# Editing a minibinder against an RH1 domain-containing protein

The target is an RH1 domain-containing protein from Endopterygota.

Target sequence: MPRINYSPYIEKMEETISDLVGEVTVVDVYDIASDIGKECEKIIDQYGADAVTSLMPKVINALELLENLATKNERENTQLHEMQAKISQLENDKLEKAEYRQKFEKELETIEEQWRSETKELVALVSRLQEENRRLLKEQSPNHTYVPIAPTTDNDMLQRLKDSVEKQRDEIRLKEKLLQEKNLDVDNVR

Starting minibinder: SEEERARRREARREAREALEEAESSSSSGSGSSEEAYLAYLPAMFYTFLSEEDAESFVRAFLR

Computed backbone of the complex, before any changes:
């Protein structure tokens, strides 16, 4: 039964690639050259330098090819590592912005609910005051003179309050639209 | 270091150019072409070696 532990191979892609390739580094090429040099010394010691003269150009060409390939591979691996780190950074930035956006949207909803509640209470208060004012006016002249409700500064002030409330509602809707547009922009950067 | 490796590649390129130049000027095909190889090949090879290994290799070659 083979004693291969396949579990680390599945979990470590980098280690798997290194095992499969022979990922030859430039250091490995120079180590190979050192070993070849030592064997060449043995041959030269025993048979003279002429014994390796025709071999050495071939060895040099092979070592140069290996060095070029190893250099290219190391450069590509460095670039891949840098790109992976950049992708991870961008993914984290995207998550942070999504979380901030969600928190901001919830905060706006809370503020809008508070403003709607406060506006409702103010409108109800104004309505009660108007009703009581009409009641007090009826008590002043119950029978003899029916005077139509004269428009006064109170009606003008109520109209200004109503306009102010509607203006605030329009501002809230505009901010909601701007927030929705920012959410779409983030999604499109994807 | 990558700078040192780049220097070694440059030195090998220069040695190869010198070898080609020597072969060209002795294009009659006599033994001088082989003499150029014997002069430049060790220099090109020991750029792959550490100083210790290069010194050992040169000593063996000169013997």
């Amino acid at each position: 039964m083979p004693r291969i532990n396949y579990s680390p191979y599945i979990e470590k892609m980098e280690e798997t690639i290194s095992d499969l390739v022979g990922e030859v580094t430039v250091v490995d090429v120079y180590d190979i050259a050192s070993d070849i040099g030592k064997e060449c010394e043995k041959i030269i010691d025993q048979y003279g330098a002429d014994a390796v003269t025709s071999l050495m150009p071939k060895v040099i060409n092979a070592l140069e090819l290996l060095e070029n390939l190893a250099t290219k591979n190391e450069r590509e691996n460095t670039q891949l590592h840098e790109m992976q780190a950049k992708i991870s950074q961008l993914e984290n930035d995207k998550l942070e912005k999504a979380e901030y956006r969600q928190k901001f949207e919830k905060e706006l909803e809370t503020i809008e609910e508070q403003w709607r509640s406060e506006t409702k209470e103010l409108v109800a208060l104004v309505s009660r005051l108007q009703e009581e004012n009409r009641r007090l006016l009826k008590e002043q002249s119950p029978n003899h003179t029916y005077v139509p409700i004269a428009p006064t500064t109170d009606n003008d002030m109520l109209q200004r309050l109503k306009d102010s409330v509607e203006k605030q509602r329009d501002e809230i809707r505009l901010k909601e639209k701007l927030l929705q547009e920012k959410n779409l922009d983030v999604d499109n950067v994807r | 270091s990558e700078e040192e490796r780049a220097r070694r590649r440059e030195a090998r390129r220069e040695a190869r150019e010198a070898l080609e130049e020597a072969e060209s000027s002795s294009s009659s095909g006599s033994g001088s072409s082989e003499e150029a190889y014997l002069a430049y090949l060790p220099a090109m090879f020991y750029t792959f070696l550490s100083e210790e290994d290069a010194e050992s290799f040169v000593r063996a070659f000169l013997r």

All structures and binding effects here are predictions, drawn from evaluating computer-built interfaces rather than from measurement.

## The start of helix 3 and of helix 1

Q: In step 1, what does D53→E do in the binder's helix 3?

A: Predicted binding is essentially unchanged. Binder D53 forms a hydrogen bond with target S34, and E53 keeps it. Both side chains end in a carboxylate, and the site seems to accommodate the extra methylene of glutamate. The starting sequence remains the working design.

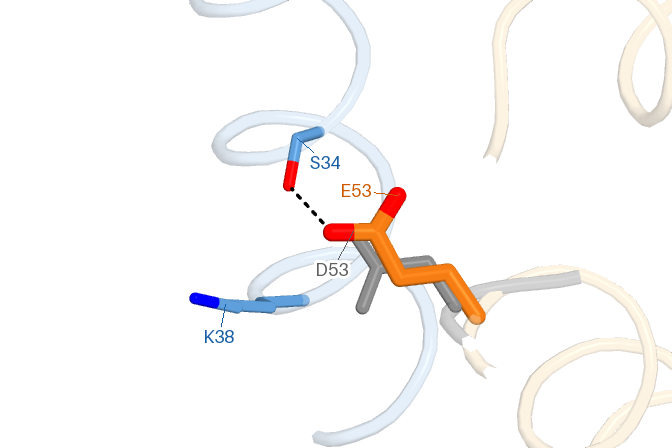
D53→E near target S34 and K38, with the old side chain in gray, the new one in orange and target residues in blue. Only one of the repeated predictions is pictured each time, with dashes for its possible hydrogen bonds; the text goes by what most predictions agree on, which may be fewer bonds.

Q: Step 2 reverses a charge in the binder's helix 1 with R5→E. How does it fare?

A: It ranks about level with the working design. Binder R5 packs against target V26, whereas E5 only grazes target V26 and Y30. Since the reversal makes so little difference, the arginine's positive charge is probably of little net value here. R5 stays for now.

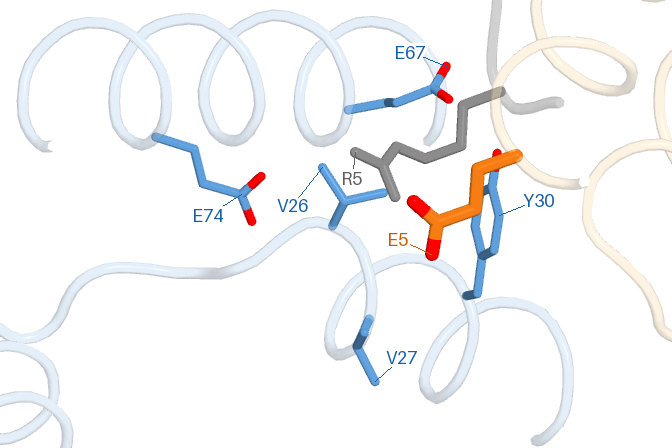
R5→E, shown with target V26, V27, Y30, E67 and E74.

## Helices 2 and 3

Q: What follows from F45→P, in the binder's helix 2, at step 3?

A: The edit is predicted to weaken binding. Binder F45 rests against target G37, M56, I60 and L63, a largely nonpolar surface where the glycine leaves room for a ring. The proline variant has no reliable bound arrangement, so its contacts cannot be read. Proline removes the aromatic ring and also lacks the backbone NH that a helix needs, and either could contribute. F45 is retained.

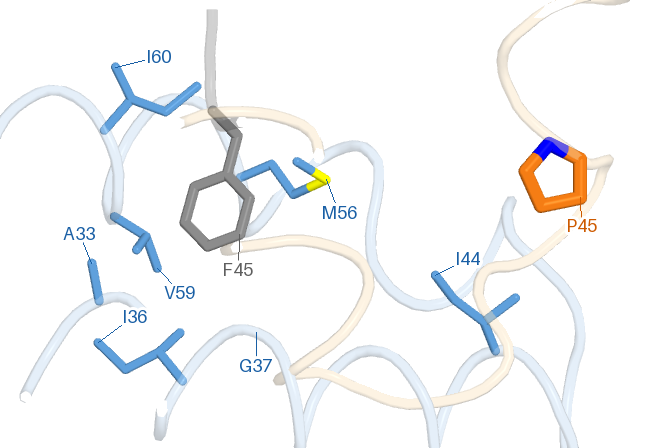
F45→P, with the variant laid onto the earlier design's pose beside target A33, I36, G37, I44, M56, V59 and I60.

Q: Step 4 places a small polar residue in the binder's helix 3 with V58→S. What is the result?

A: This variant ranks better. Neither valine nor serine at binder position 58 touches the target consistently, and the differences appear elsewhere. Binder F48 gains packing against target E67, binder L49 against target A33, and binder F57 against target G37, while binder R9 loses its salt bridge with target E67.

The edit may let the binder settle slightly differently, though the contacts do not reveal how. V58→S enters the working design.

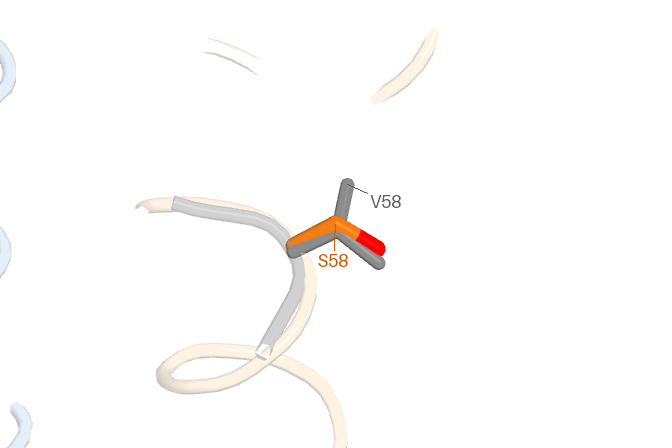
V58→S, with no target residue close enough to be drawn.

Q: Step 5 exchanges one nonpolar residue for another in the binder's helix 2. How does M44→F compare?

A: It ranks worse than the working design. Binder M44 packs against target I60, but with phenylalanine the complex can no longer be modelled with confidence. A plausible reading is that flexible methionine molds itself to the branched isoleucine, while a rigid, wider ring fits poorly. M44 is kept.

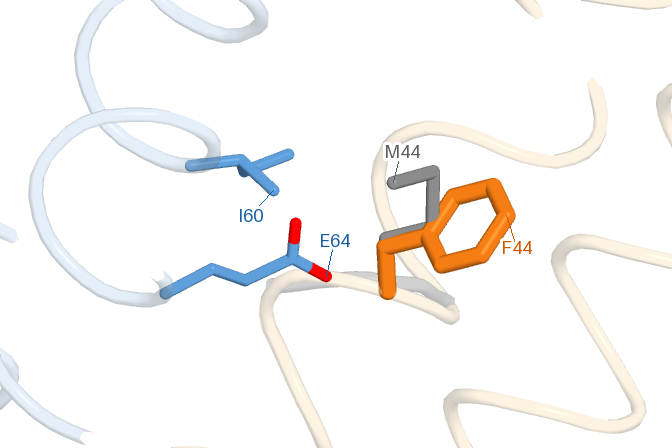
M44→F beside target I60 and E64.

## The start of helix 1

Q: What happens in step 6, when the binder receives R5→V?

A: Binding is predicted to strengthen. In the working design, binder R5 packs against target V26 and forms a salt bridge with target E74. V5 gives up that bridge, keeps V26 and adds packing against target E67. Elsewhere, binder E2 gains a salt bridge with target R75, binder R9 a hydrogen bond with target N68, and binder A60 packing against target E41.

A compact nonpolar group may sit against the target better than either long charged residue tried here, helping nearby side chains find partners. The working design now carries V58→S and R5→V.

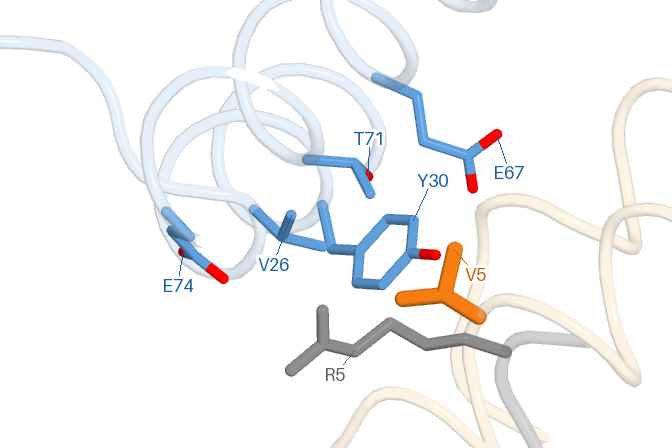
R5→V, shown with target V26, Y30, E67, T71 and E74.

## Helix 3 and the C-terminal tail

Q: Step 7 removes a methyl group from the binder's helix 3. What comes of A54→G?

A: The ranking hardly moves. Binder position 54 makes no lasting contact with the target as either alanine or glycine. Glycine generally makes a helix less stable, but no clear cost shows up in this comparison. The working design keeps A54.

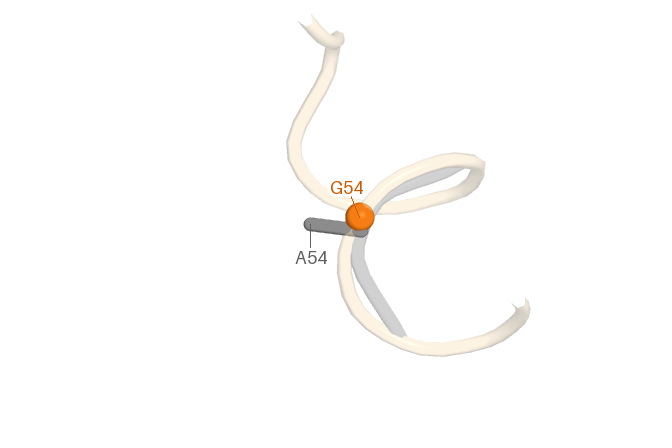
A54→G, with no target residue near enough to appear.

Q: How does R63→K, at the binder's C-terminus, perform in step 8?

A: The two versions rank about the same. Binder R63 forms a salt bridge with target D45, and K63 does too. Each offers a positive charge on a long, flexible arm, which suggests that this contact does not need arginine's particular shape. The edit is not carried forward.

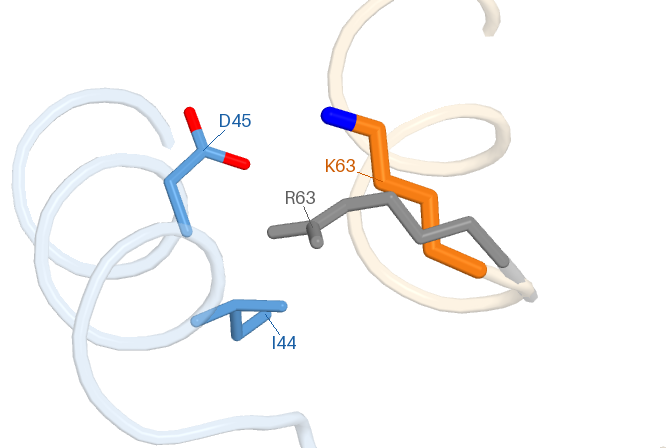
R63→K near target I44 and D45.

## The early part of helix 2

Q: In step 9, Y37→R adds a positive charge to the binder's helix 2. What is the effect?

A: Little changes in predicted binding. Binder Y37 has no persistent partner on the target, and R37 finds none either. With no interaction lost or made, the new charge appears to go unused. Y37 stays.

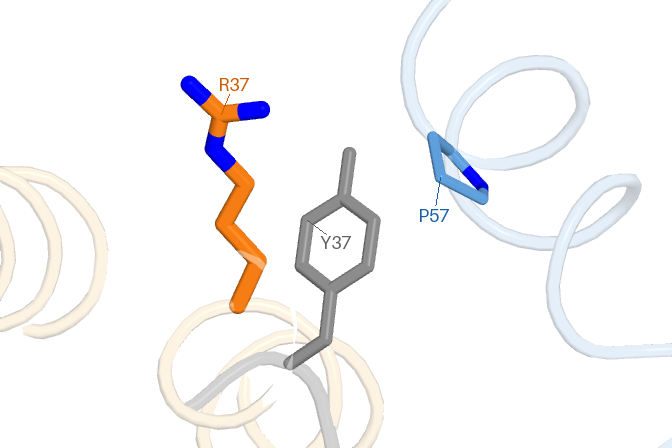
Y37→R, shown with target P57.

Q: Step 10 makes the same binder position smaller. How does Y37→V rank?

A: It comes out roughly even with the working design. Where the tyrosine has no regular contact, binder V37 just brushes target T53. Aromatic, charged and small nonpolar residues all fare alike, so this position probably lies at the margin of the interface. The working design is unchanged.

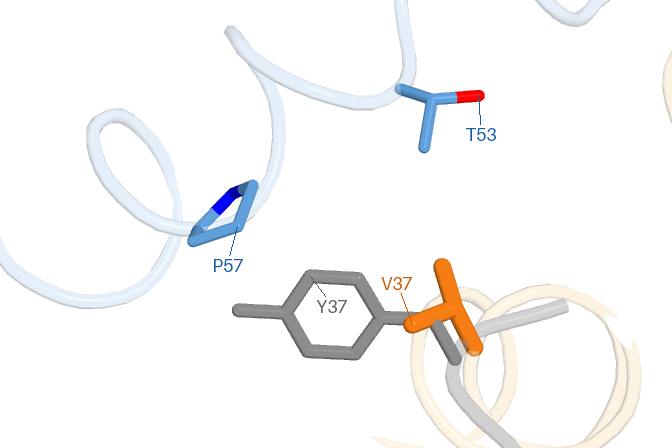
Y37→V near target T53 and P57.

Q: One turn further along the binder's helix, what does L41→V do in step 11?

A: Binding is predicted to stay about the same. Binder L41 packs against target M56, P57 and I60. The shorter V41 holds on to M56 and P57 but no longer reaches I60. Losing that contact may cost little because binder M44 and F45 also cover I60. L41 remains in place.

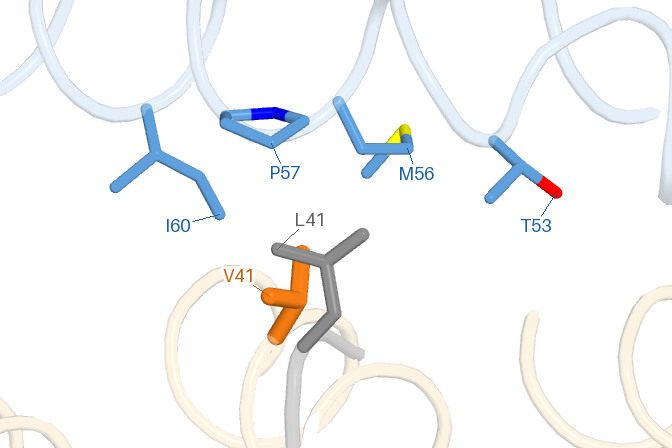
L41→V, shown with target T53, M56, P57 and I60.

## The middle of helix 3

Q: Step 12 introduces a long, charged side chain into the binder with S56→R. How does it fare?

A: It ranks neither clearly better nor clearly worse. Binder S56 forms a hydrogen bond with target E41. R56 instead packs against E41 and forms a salt bridge with it, but also brings its positive charge close to target K38. The attraction and repulsion may roughly cancel, a reason to check the neighbors of any new charge pair. S56 is retained.

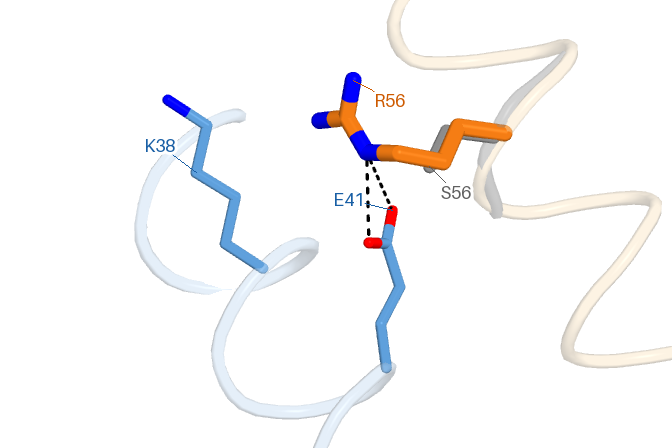
S56→R beside target K38 and E41.

## Helix 2 and the start of helix 1

Q: What is the result of F45→H, in the binder's helix 2, at step 13?

A: The variant ranks far worse. Binder F45 packs against target G37, M56, I60 and L63, and with histidine no dependable docking emerges. Histidine is aromatic, but its smaller ring has polar nitrogens that this greasy surface would struggle to satisfy. Together with the proline result, this suggests that the site needs a large nonpolar side chain. F45 stays.

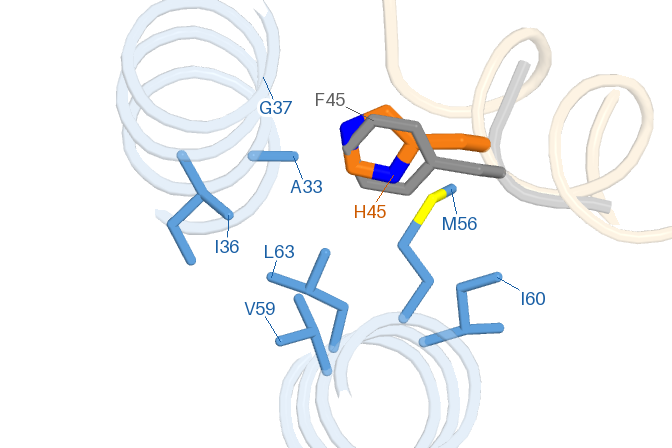
F45→H among target A33, I36, G37, M56, V59, I60 and L63.

Q: Step 14 lengthens a nonpolar side chain in the binder's helix 1. What does V5→M do?

A: Binding is predicted to weaken. Binder V5 packs against target V26 and E67, while M5 keeps V26 and trades E67 for target Y30. The other gains of step 6 also disappear: binder E2 with target R75, binder R9 with target N68, and binder A60 with target E41.

Nonpolar character alone therefore seems insufficient. Arginine, glutamate and methionine are all longer than valine, so its compact, branched shape may be what suits this spot. V5 is kept.

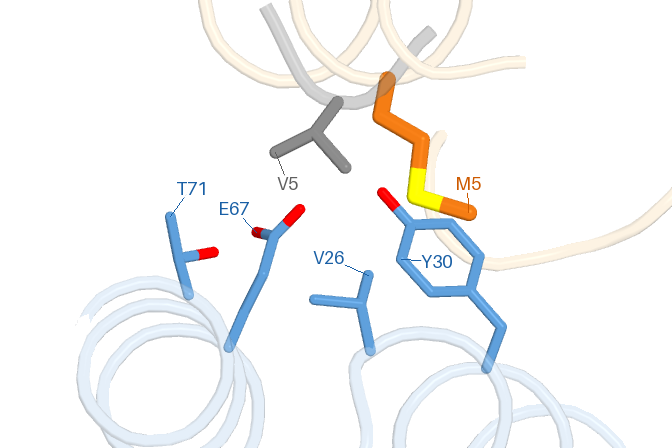
V5→M, shown with target V26, Y30, E67 and T71.

Q: In step 15, Y46→S removes a ring from the binder's helix 2. What follows?

A: The edit is predicted to strengthen binding. Neither Y46 nor S46 holds a contact with the target, but the packing elsewhere shifts. Binder F45 gains target I36 and V59, and binder F61 gains target V52. Meanwhile, binder R12 stops packing against target E64, binder F48 against target A33, and binder F57 against target C40.

Removing a bulky neighbor may allow F45 to nestle further into its nonpolar site, although the mix of gains and losses leaves the cause uncertain. Y46→S joins the working design.

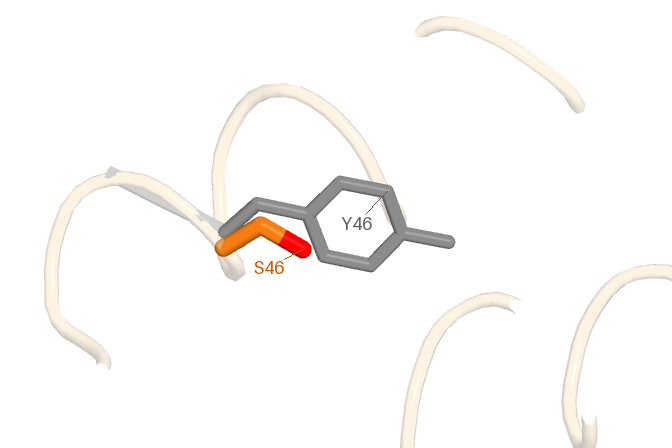
Y46→S, with no target residue within drawing range.

## The whole interface

The best design combines R5→V, Y46→S and V58→S. It ranks far better than the starting design, and its interface is modelled with confidence.

Final sequence: SEEEVARRREARREAREALEEAESSSSSGSGSSEEAYLAYLPAMFSTFLSEEDAESFSRAFLR

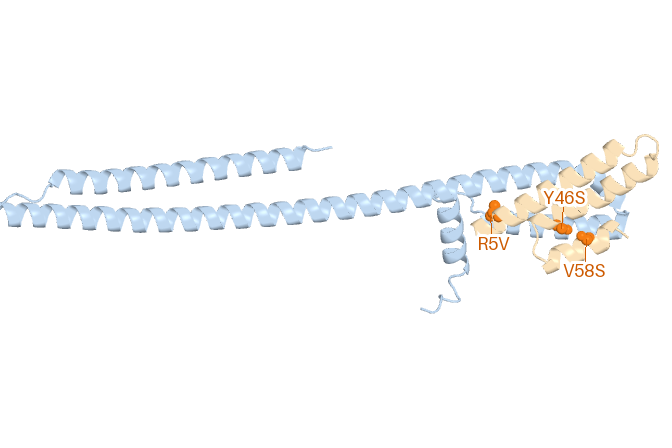
The whole final complex, with the target in pale blue, the binder in pale orange and the side chains that differ from the start as orange spheres.

## What this target wants from a binder

The predictions favor a nonpolar core built around binder F45, which covers target I36, G37, M56, V59, I60 and L63. Beside it, they favor flexible M44 against target I60, and accept leucine or valine at binder position 41 against target M56 and P57. Binder F48, L49, F57 and F61 extend the packing from target Y30 and A33 to I44 and V52, though none is edited here.

In helix 1, compact V5 is preferred against target V26 and E67. Binder R8 packs against target Y30, while binder R9, R12 and R16 supply positive charges to target E67 and E64; these arginines are likewise untested. In helix 3, either acidic residue at binder position 53 serves target S34, and binder S56 is enough for target E41. Away from direct contact, serine is favored at binder positions 46 and 58, apparently through indirect effects.

The predictions argue against proline or histidine at binder position 45, phenylalanine at 44 and a long side chain at 5. They show no clear benefit from the edits at binder positions 37, 54 and 63, or from a salt bridge to target E41 that places a positive charge beside target K38.